# Editing an antibody Fv against a Nocardia DUF2277 protein

The target was a DUF2277 domain-containing protein from Nocardia.

Target sequence: MGSNITLLRGLEPRATDQEIFAAAQEYVRKVGGLTGLSYVTKPAFDKAVAAVAEATTTLLAELPDHPIAATAEPPLRRSGDLV

Starting Fv, numbered sequentially along each chain: VH: EVQLVESGGGLIQPGGSLRLSCAASGLTVSSNFMSWVRQAPGKGLEWVSVIDEFGDTAYADSVKGRFTISRDNSKNTLYLQMNSLRAEDTAVYYCARISITSSSWGQGTLVTVSS VL: DIQMTQSPSSLSASVGDRVTITCQASQDIRSYLNWYQQKPGKAPKLLIYDASKLQTGVPSRFSGSGSGTDFTFTISSLQPEDIATYYCQQLKSEKATFGQGTRLEIK

Computed backbone of the complex, before any changes:
């Protein structure tokens, strides 16, 4: 099982909103040190995730189309055997 | 508008198993802290379990090891698997999204554990 | 685990009275406390969040105060529709425990 923070540009089919959101969640969780379940930090976490996901979507839309073979698919694309 | 609809309650004998479901609309189960809260007849609210967007969970000591909270993201549905049921588990079970700024609750489903 | 001790367990008051309900936490929960109203046969309804903030659509006669371990919920002028059971809930820990409840009746 790999990280959701992975190459999203050039995937076929294109990265989904769910894949972008998953990457944003993992990034914000890691940067924020959010290792435990906490009701207190959830609103700030959600706000940050939304901002990062939006920025990532904009990035992927604005970059030139550069088809490269993905050597590691995002975890959400797997056949569902692992998650 | 958020809607949470519980189902799967009923009458079961002690030692039995039951799975509760909570179908959600107007919110995404996999992006929220989703909780089960129960209320025995004539009694107060008792927090039971929570699952976060990463699949981390917590349980009340009274149910730990017997109950399992889970979700199916493709169906936007929360579950509570209840094993080794006891008479003291008799309650209305509510599905809820609980946060420090808001809450949304279902109507509850009754679980009765009796011989 | 954080225990929430709510008092009184029941009370009876007249329309127009000021009603006060308290919750005491077994450890410091700062302001991470919600107050709920539950009417018979219904799910709980959030009234107050973060100890003192009024949820949208909730009448201003409801208020909350306190921090740390001691919290107070107040109805400034009791109305007939306020017959309910009231609960506090701490959200400091992942095990978001409730108080035992306060049943409020009108004389």
């Amino acid at each position: 099982m790999g990280s959701n923070i992975t190459l999203l540009r050039g995937l076929e089919p294109r990265a989904t909103d769910q894949e972008i959101f998953a990457a944003a969640q993992e990034y914000v969780r890691k940067v924020g040190g959010l290792t435990g379940l906490s009701y207190v930090t959830k609103p700030a976490f959600d706000k940050a995730v939304a901002a990062v996901a939006e920025a990532t979507t904009t990035l992927l839309a604005e970059l030139p189309d550069h088809p490269i073979a993905a050597t590691a698919e995002p975890p959400l694309r797997r056949s569902g055997d692992l998650v | 508008e958020v809607q949470l609809v519980e189902s799967g309650g009923g009458l079961i004998q002690p030692g039995g198993s039951l799975r509760l479901s909570c179908a959600a609309s107007g919110l995404t189960v996999s992006s929220n802290f989703m909780s089960w809260v129960r209320q025995a007849p004539g009694k107060g609210l008792e927090w039971v379990s929570v699952i976060d967007e990463f699949g981390d969970t917590a349980y009340a000591d009274s149910v730990k090891g017997r109950f399992t909270i889970s979700r199916d993201n493709s169906k936007n549905t929360l579950y509570l698997q209840m094993n080794s049921l006891r008479a003291e588990d008799t309650a209305v079970y509510y599905c809820a999204r609980i946060s420090i700024t808001s809450s949304s609750w279902g109507q509850g489903t009754l679980v009765t554990v009796s011989s | 685990d954080i225990q929430m001790t709510q008092s009184p367990s029941s009370l009876s008051a007249s329309v127009g009275d000021r009603v006060t309900i308290t919750c005491q936490a077994s450890q410091d929960i700062r302001s991470y406390l919600n107050w709920y109203q539950q009417k018979p046969g219904k799910a709980p309804k959030l009234l107050i969040y973060d100890a003192s903030k009024l949820q949208t659509g909730v009448p201003s006669r409801f208020s909350g105060s306190g921090s740390g371990t001691d919290f107070t919920f107040t109805i400034s002028s009791l109305q007939p529709e306020d017959i309910a059971t009231y609960y506090c809930q701490q959200l400091k820990s992942e095990k978001a425990t409730f108080g035992q409840g306060t049943r409020l009746e009108i004389k």

All structures were computer models, and all effects on binding were predicted from them rather than measured.

## VH E53->D and VL K92->L

The first variant combined VH E53->D with VL K92->L and was predicted to strengthen binding. The shorter VH D53 kept the salt bridge to target K42 and rested against that lysine instead of target F45, although it remained near the like charge of target D46. VL L92 only grazed target V40, where the lysine had made no lasting contact. Either edit could have supplied the gain, and both entered the working design.

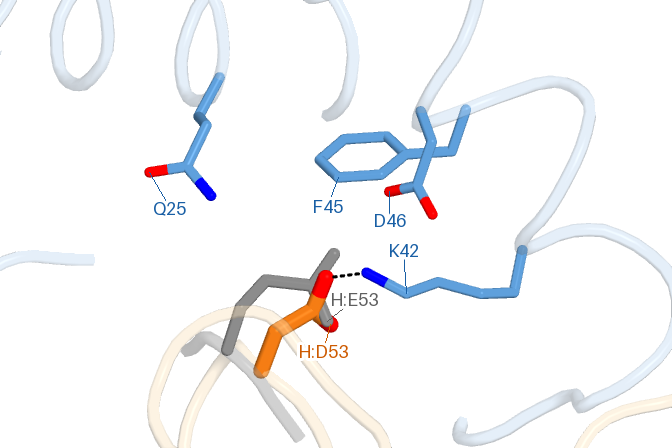
VH E53->D beside target K42, F45 and D46, with the old side chain in gray, the new one in orange and target residues in blue. Each close-up shows one of several predicted models, with close polar atoms joined by dashes; a bond that most other predictions lack is treated as absent in the text.

## VH S31->T and VH I98->L

Pairing VH S31->T with VH I98->L left predicted binding essentially unchanged. VH T31 retained the backbone hydrogen bond to target K42, and VH L98 brushed target Y39 as lightly as isoleucine had. These conservative edits added no contact, and neither was kept.

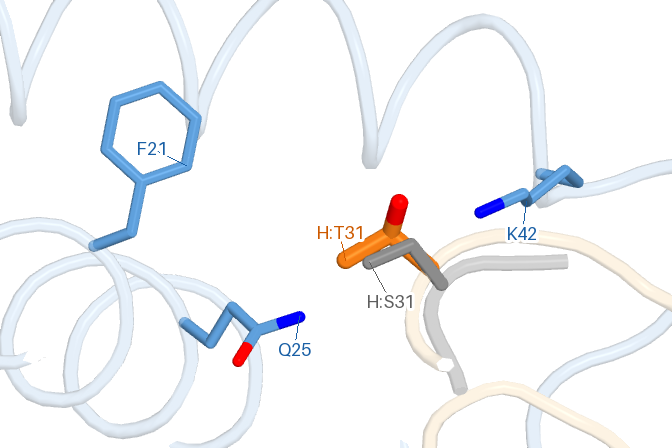
VH S31->T with target F21, Q25 and K42.

## VL Y32->N

VL Y32->N was expected to hurt binding. The tyrosine had lain against target V40, whereas the smaller, polar asparagine hardly reached it. Losing that cover over a hydrophobic side chain was a plausible cost, and the working design kept its tyrosine.

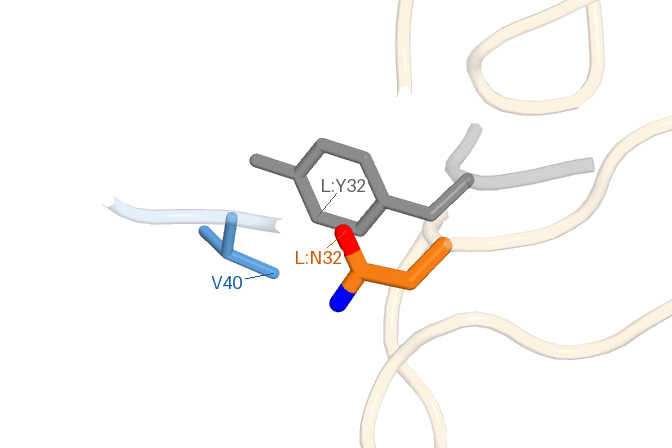
VL Y32->N next to target V40.

## VH D53->R and VL Y32->V

Together, VH D53->R and VL Y32->V were predicted to weaken binding greatly. The arginine reached target F45 but gave up the salt bridge to target K42, replacing that lysine's acidic partner with another positive charge. VL V32 still touched target V40. The charge reversal offered the clearest explanation, though removing the tyrosine ring may also have mattered. Both edits were discarded.

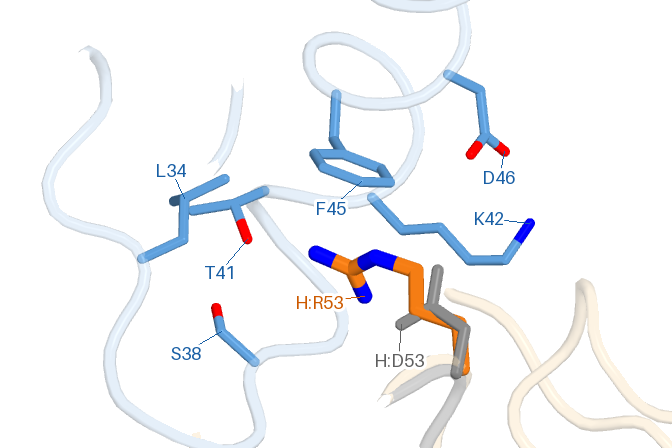
VH D53->R among target residues including K42, F45 and D46.

## VH S31->V

On its own, VH S31->V was expected to help. Valine preserved the backbone hydrogen bond to target K42 and added a nonpolar contact with target F21. The similarly shaped threonine had made no such contact, which suggested that a methyl group suited this aromatic neighbor better than a hydroxyl did. VH V31 joined the working design.

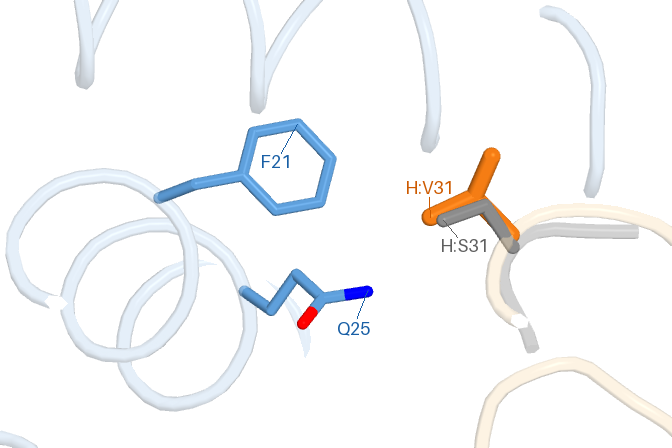
VH S31->V beside target F21 and Q25.

## VH D56->G

Weaker binding was predicted for VH D56->G. The aspartate had formed a salt bridge with target R29 and leaned on target L37, and glycine, lacking a side chain, did neither. Those losses probably accounted for the result, perhaps along with added flexibility in CDR-H2. The edit was dropped.

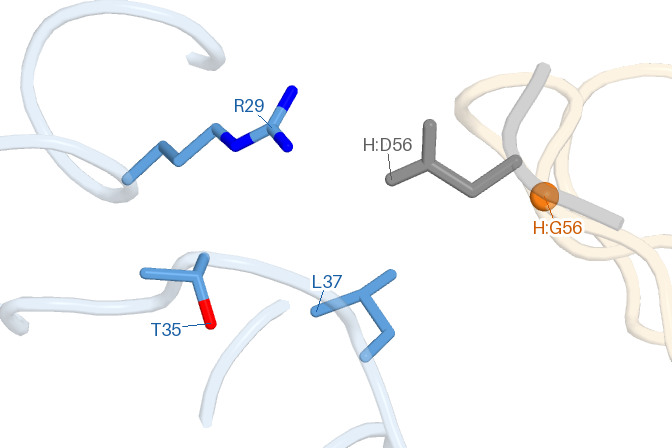
VH D56->G with target R29, T35 and L37.

## VH F54->P and VL E94->M

The variant carrying VH F54->P and VL E94->M was expected to hurt binding severely. The phenylalanine had packed against target R29 and F45, while proline merely skimmed target L37. At VL position 94, a contact with target L37 and a backbone hydrogen bond to target Y39 gave way to methionine packing against Y39.

The pose also shifted. VH D53 now met target L37, but VH D52 lost that residue, VH D56 lost its salt bridge to target R29, and VH I100 left target Y39. Proline may have distorted CDR-H2 as well as removing an aromatic ring, although the two edits were not separated. Neither was retained.

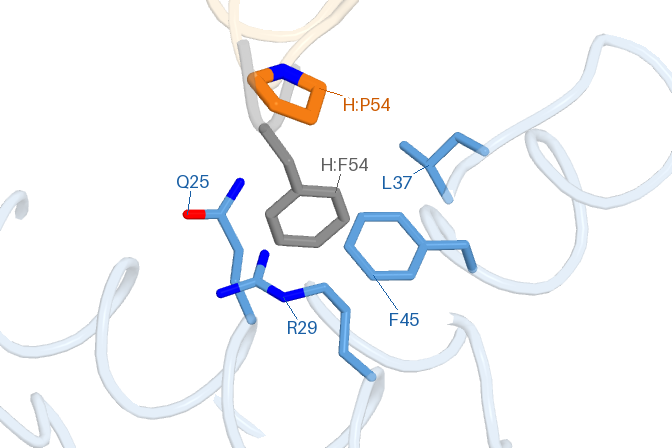
VH F54->P with target Q25, R29, L37 and F45.

## VH F54->S and VL E94->I

With VH F54->S and VL E94->I, binding was predicted to weaken. Serine offered target R29 a hydrogen bond in place of the ring's packing against R29 and F45. VL I94 touched target L37 and Y39 but lacked the earlier backbone hydrogen bond. Meanwhile, target R29 switched its salt bridge from VH D56 to VH D53, and VH F33 parted from target L37. The new contacts apparently did not repay the losses, so the working design stood.

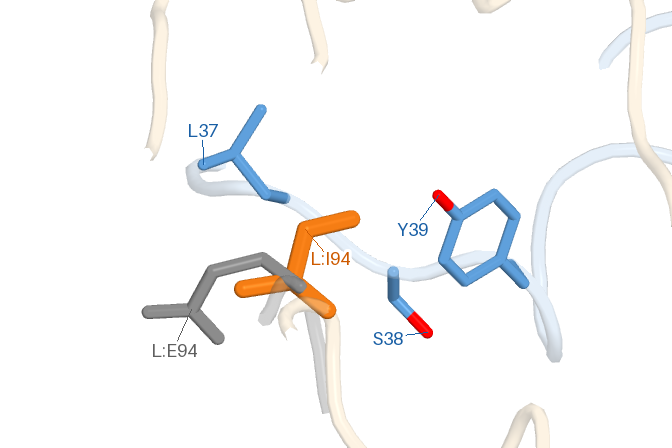
VL E94->I alongside target L37, S38 and Y39.

## VH F54->L and VH T57->K

Combining VH F54->L with VH T57->K was predicted to weaken binding sharply. Leucine settled against target L37 instead of R29 and F45, and VH K57 lost the threonine's faint contact with L37. Other pairings disappeared too: VH D52 with target L37, VH D56 with target R29, and VH I100 with target V40. Both edits were set aside.

Every variant that replaced VH F54 had also broken the salt bridge from VH D56 to target R29. The flat ring may therefore have organized this part of the interface, though each replacement came with a second edit.

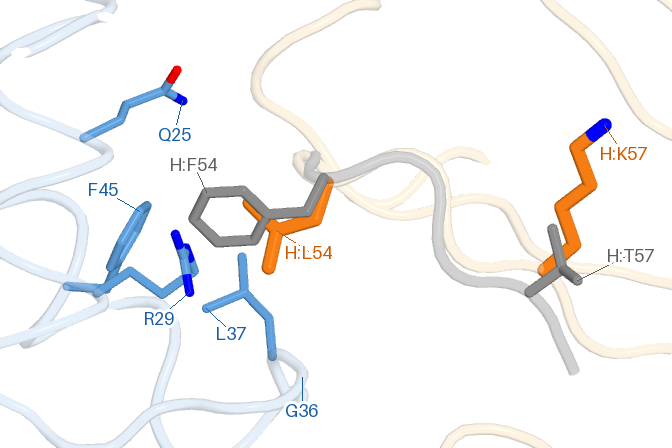
VH F54->L and VH T57->K near target R29, G36, L37 and F45.

## VL L92->F

The single edit VL L92->F was expected to hurt. Leucine and phenylalanine both made only glancing contact with target V40, so the contacts did not explain the difference. Leucine stayed in the working design.

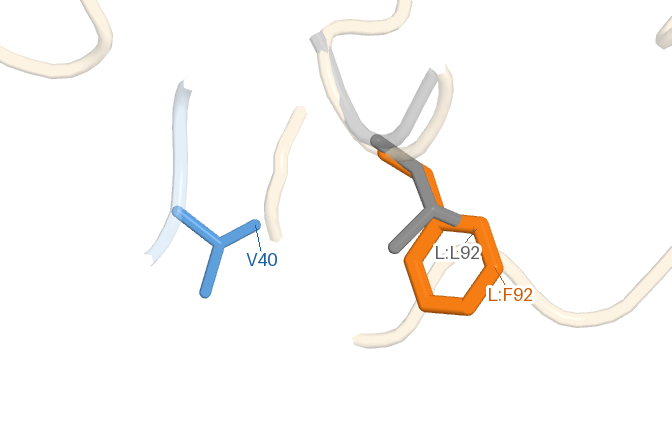
VL L92->F near target V40.

## VH D56->N and VH I100->V

VH D56->N and VH I100->V were jointly predicted to strengthen binding. The neutral asparagine traded the salt bridge with target R29 for a hydrogen bond to the backbone of target T35, while staying against target L37. Nearby, VH F54 gained contacts with target L34 and T35. In CDR-H3, the smaller VH V100 released target V40 but held on to Y39 and P43.

A closer fit between CDR-H2 and the target loop may have outweighed the lost charge pair, although the valine could also have contributed. Unlike glycine, asparagine left VH position 56 engaged with the target. Both edits were carried into the working design.

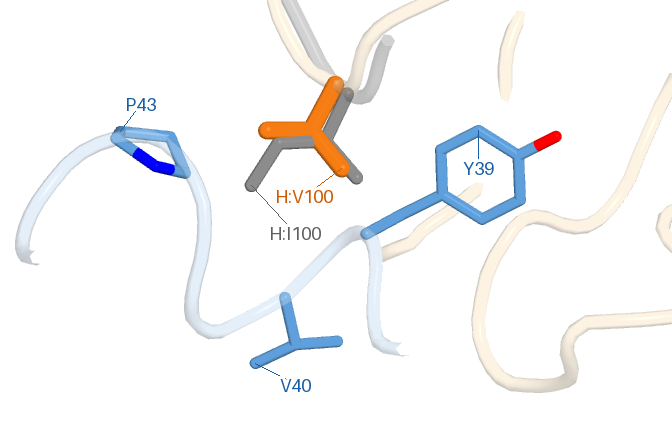
VH I100->V with target Y39, V40 and P43.

## VL Y32->L

For VL Y32->L, the prediction was weaker binding. Leucine rested against target V40 just as tyrosine had, so a lost contact could not account for the outcome. Taken with the asparagine variant, this suggested that the tyrosine's broad ring or its hydroxyl supplied something the smaller side chains lacked. The edit was not adopted.

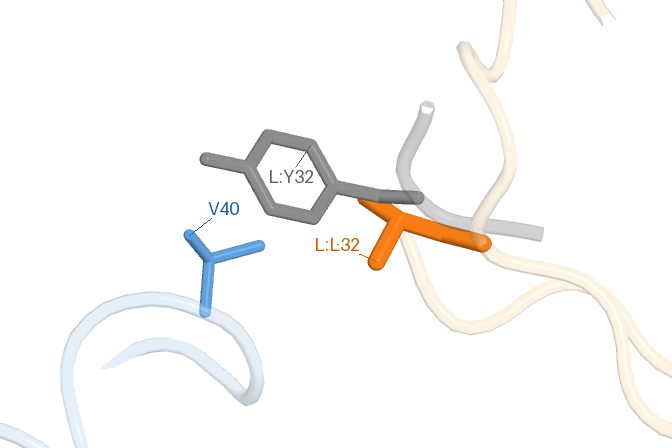
VL Y32->L beside target V40.

## VH D53->E and VH N56->D

VH D53->E and VH N56->D, which restored two starting residues, were expected to hurt. Glutamate kept the salt bridge to target K42 and added contact with F45, still close to the acidic target D46. VH D56 recovered its salt bridge to target R29 but let go of target T35 and L37.

Although VH V50 picked up target L37, VH D52 lost its hydrogen bond to that residue's backbone, and VH F54 lost target L34 and T35. The fit along the target loop again seemed more valuable than an extra salt bridge. The working design kept VH D53 and N56.

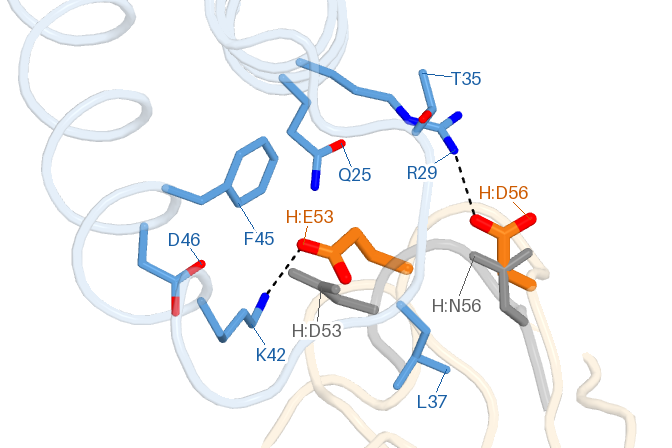
VH D53->E and VH N56->D with target R29, T35, L37, K42, F45 and D46.

## VH S99->T

VH S99->T was predicted to weaken binding. Serine had just reached target Y39, and threonine made no consistent contact with the target. So small a loss explained little, though the branched side chain may have fitted CDR-H3 less comfortably. Serine was retained.

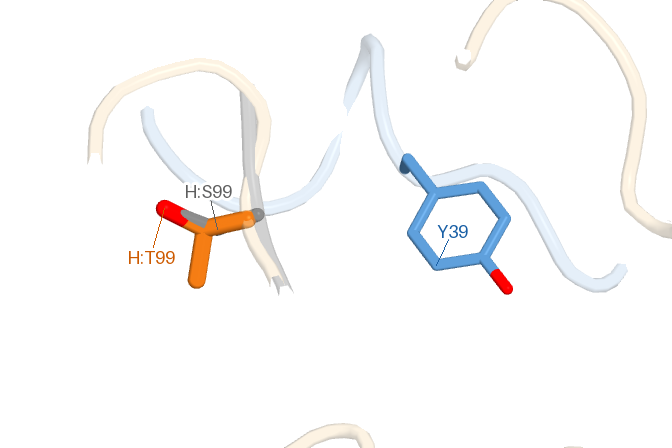
VH S99->T near target Y39.

## VH F33->A and VH D53->E

The combination of VH F33->A and VH D53->E was expected to hurt a great deal. VH F33 had spanned target L37, S38, Y39 and K42, of which alanine reached only Y39. The Fv adopted a different pose, with VH E53 hydrogen bonding to target S38 instead of pairing with K42. Because glutamate had formed that salt bridge in earlier designs, removal of the ring was the likelier cause of the rearrangement, though it was not tested alone. Neither edit was kept.

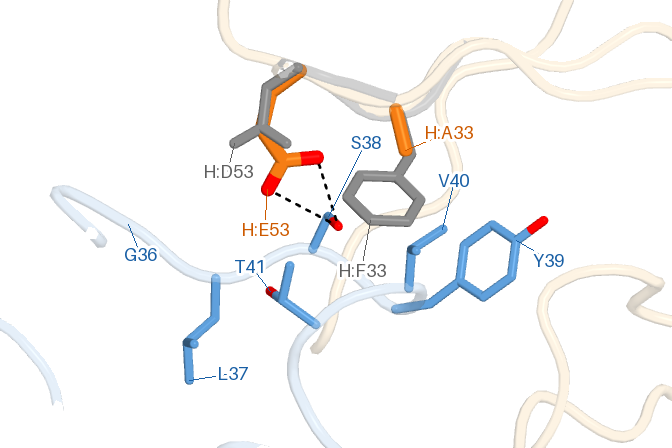
VH F33->A and VH D53->E beside target G36 through T41, with the old binder laid onto the new pose.

## The resulting design

The best design carried VH S31->V, E53->D, D56->N and I100->V, together with VL K92->L. It was predicted to bind far more strongly than the starting Fv, with moderate confidence in the modelled interface.

Final sequences: VH: EVQLVESGGGLIQPGGSLRLSCAASGLTVSVNFMSWVRQAPGKGLEWVSVIDDFGNTAYADSVKGRFTISRDNSKNTLYLQMNSLRAEDTAVYYCARISVTSSSWGQGTLVTVSS VL: DIQMTQSPSSLSASVGDRVTITCQASQDIRSYLNWYQQKPGKAPKLLIYDASKLQTGVPSRFSGSGSGTDFTFTISSLQPEDIATYYCQQLLSEKATFGQGTRLEIK

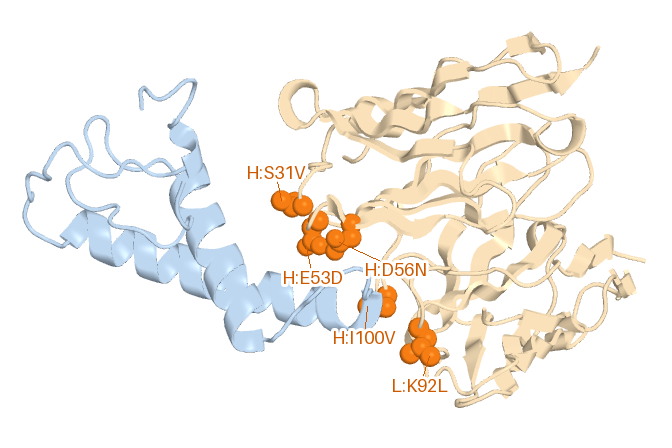
The whole final complex, with the target in pale blue, the binder in pale orange and side chains that differ from the start as orange spheres.

## What the predictions favored against this target

The predictions favored aromatic side chains at three positions: VH F33 across target L37, S38, Y39 and K42; VH F54 against target R29, F45 and the loop from L34 to G36; and VL Y32 on target V40. Only the tyrosine's role was supported by single edits. Smaller nonpolar residues filled out the interface, with VH V31 on target F21 and with VH V100, VL L91 and VL A96 around target Y39.

Among polar residues, the preferred arrangement placed a short acid at VH position 53 opposite target K42, while VH D52 and N56 hydrogen bonded to the target backbone at L37 and T35, respectively. Designs with this hold on the loop fared better than those with a salt bridge to target R29.

The predictions argued against glycine at VH position 56, threonine at VH position 99 and phenylalanine at VL position 92. The largest expected losses came from paired edits that removed the ring of VH F33 or F54 or put a positive charge at VH position 53.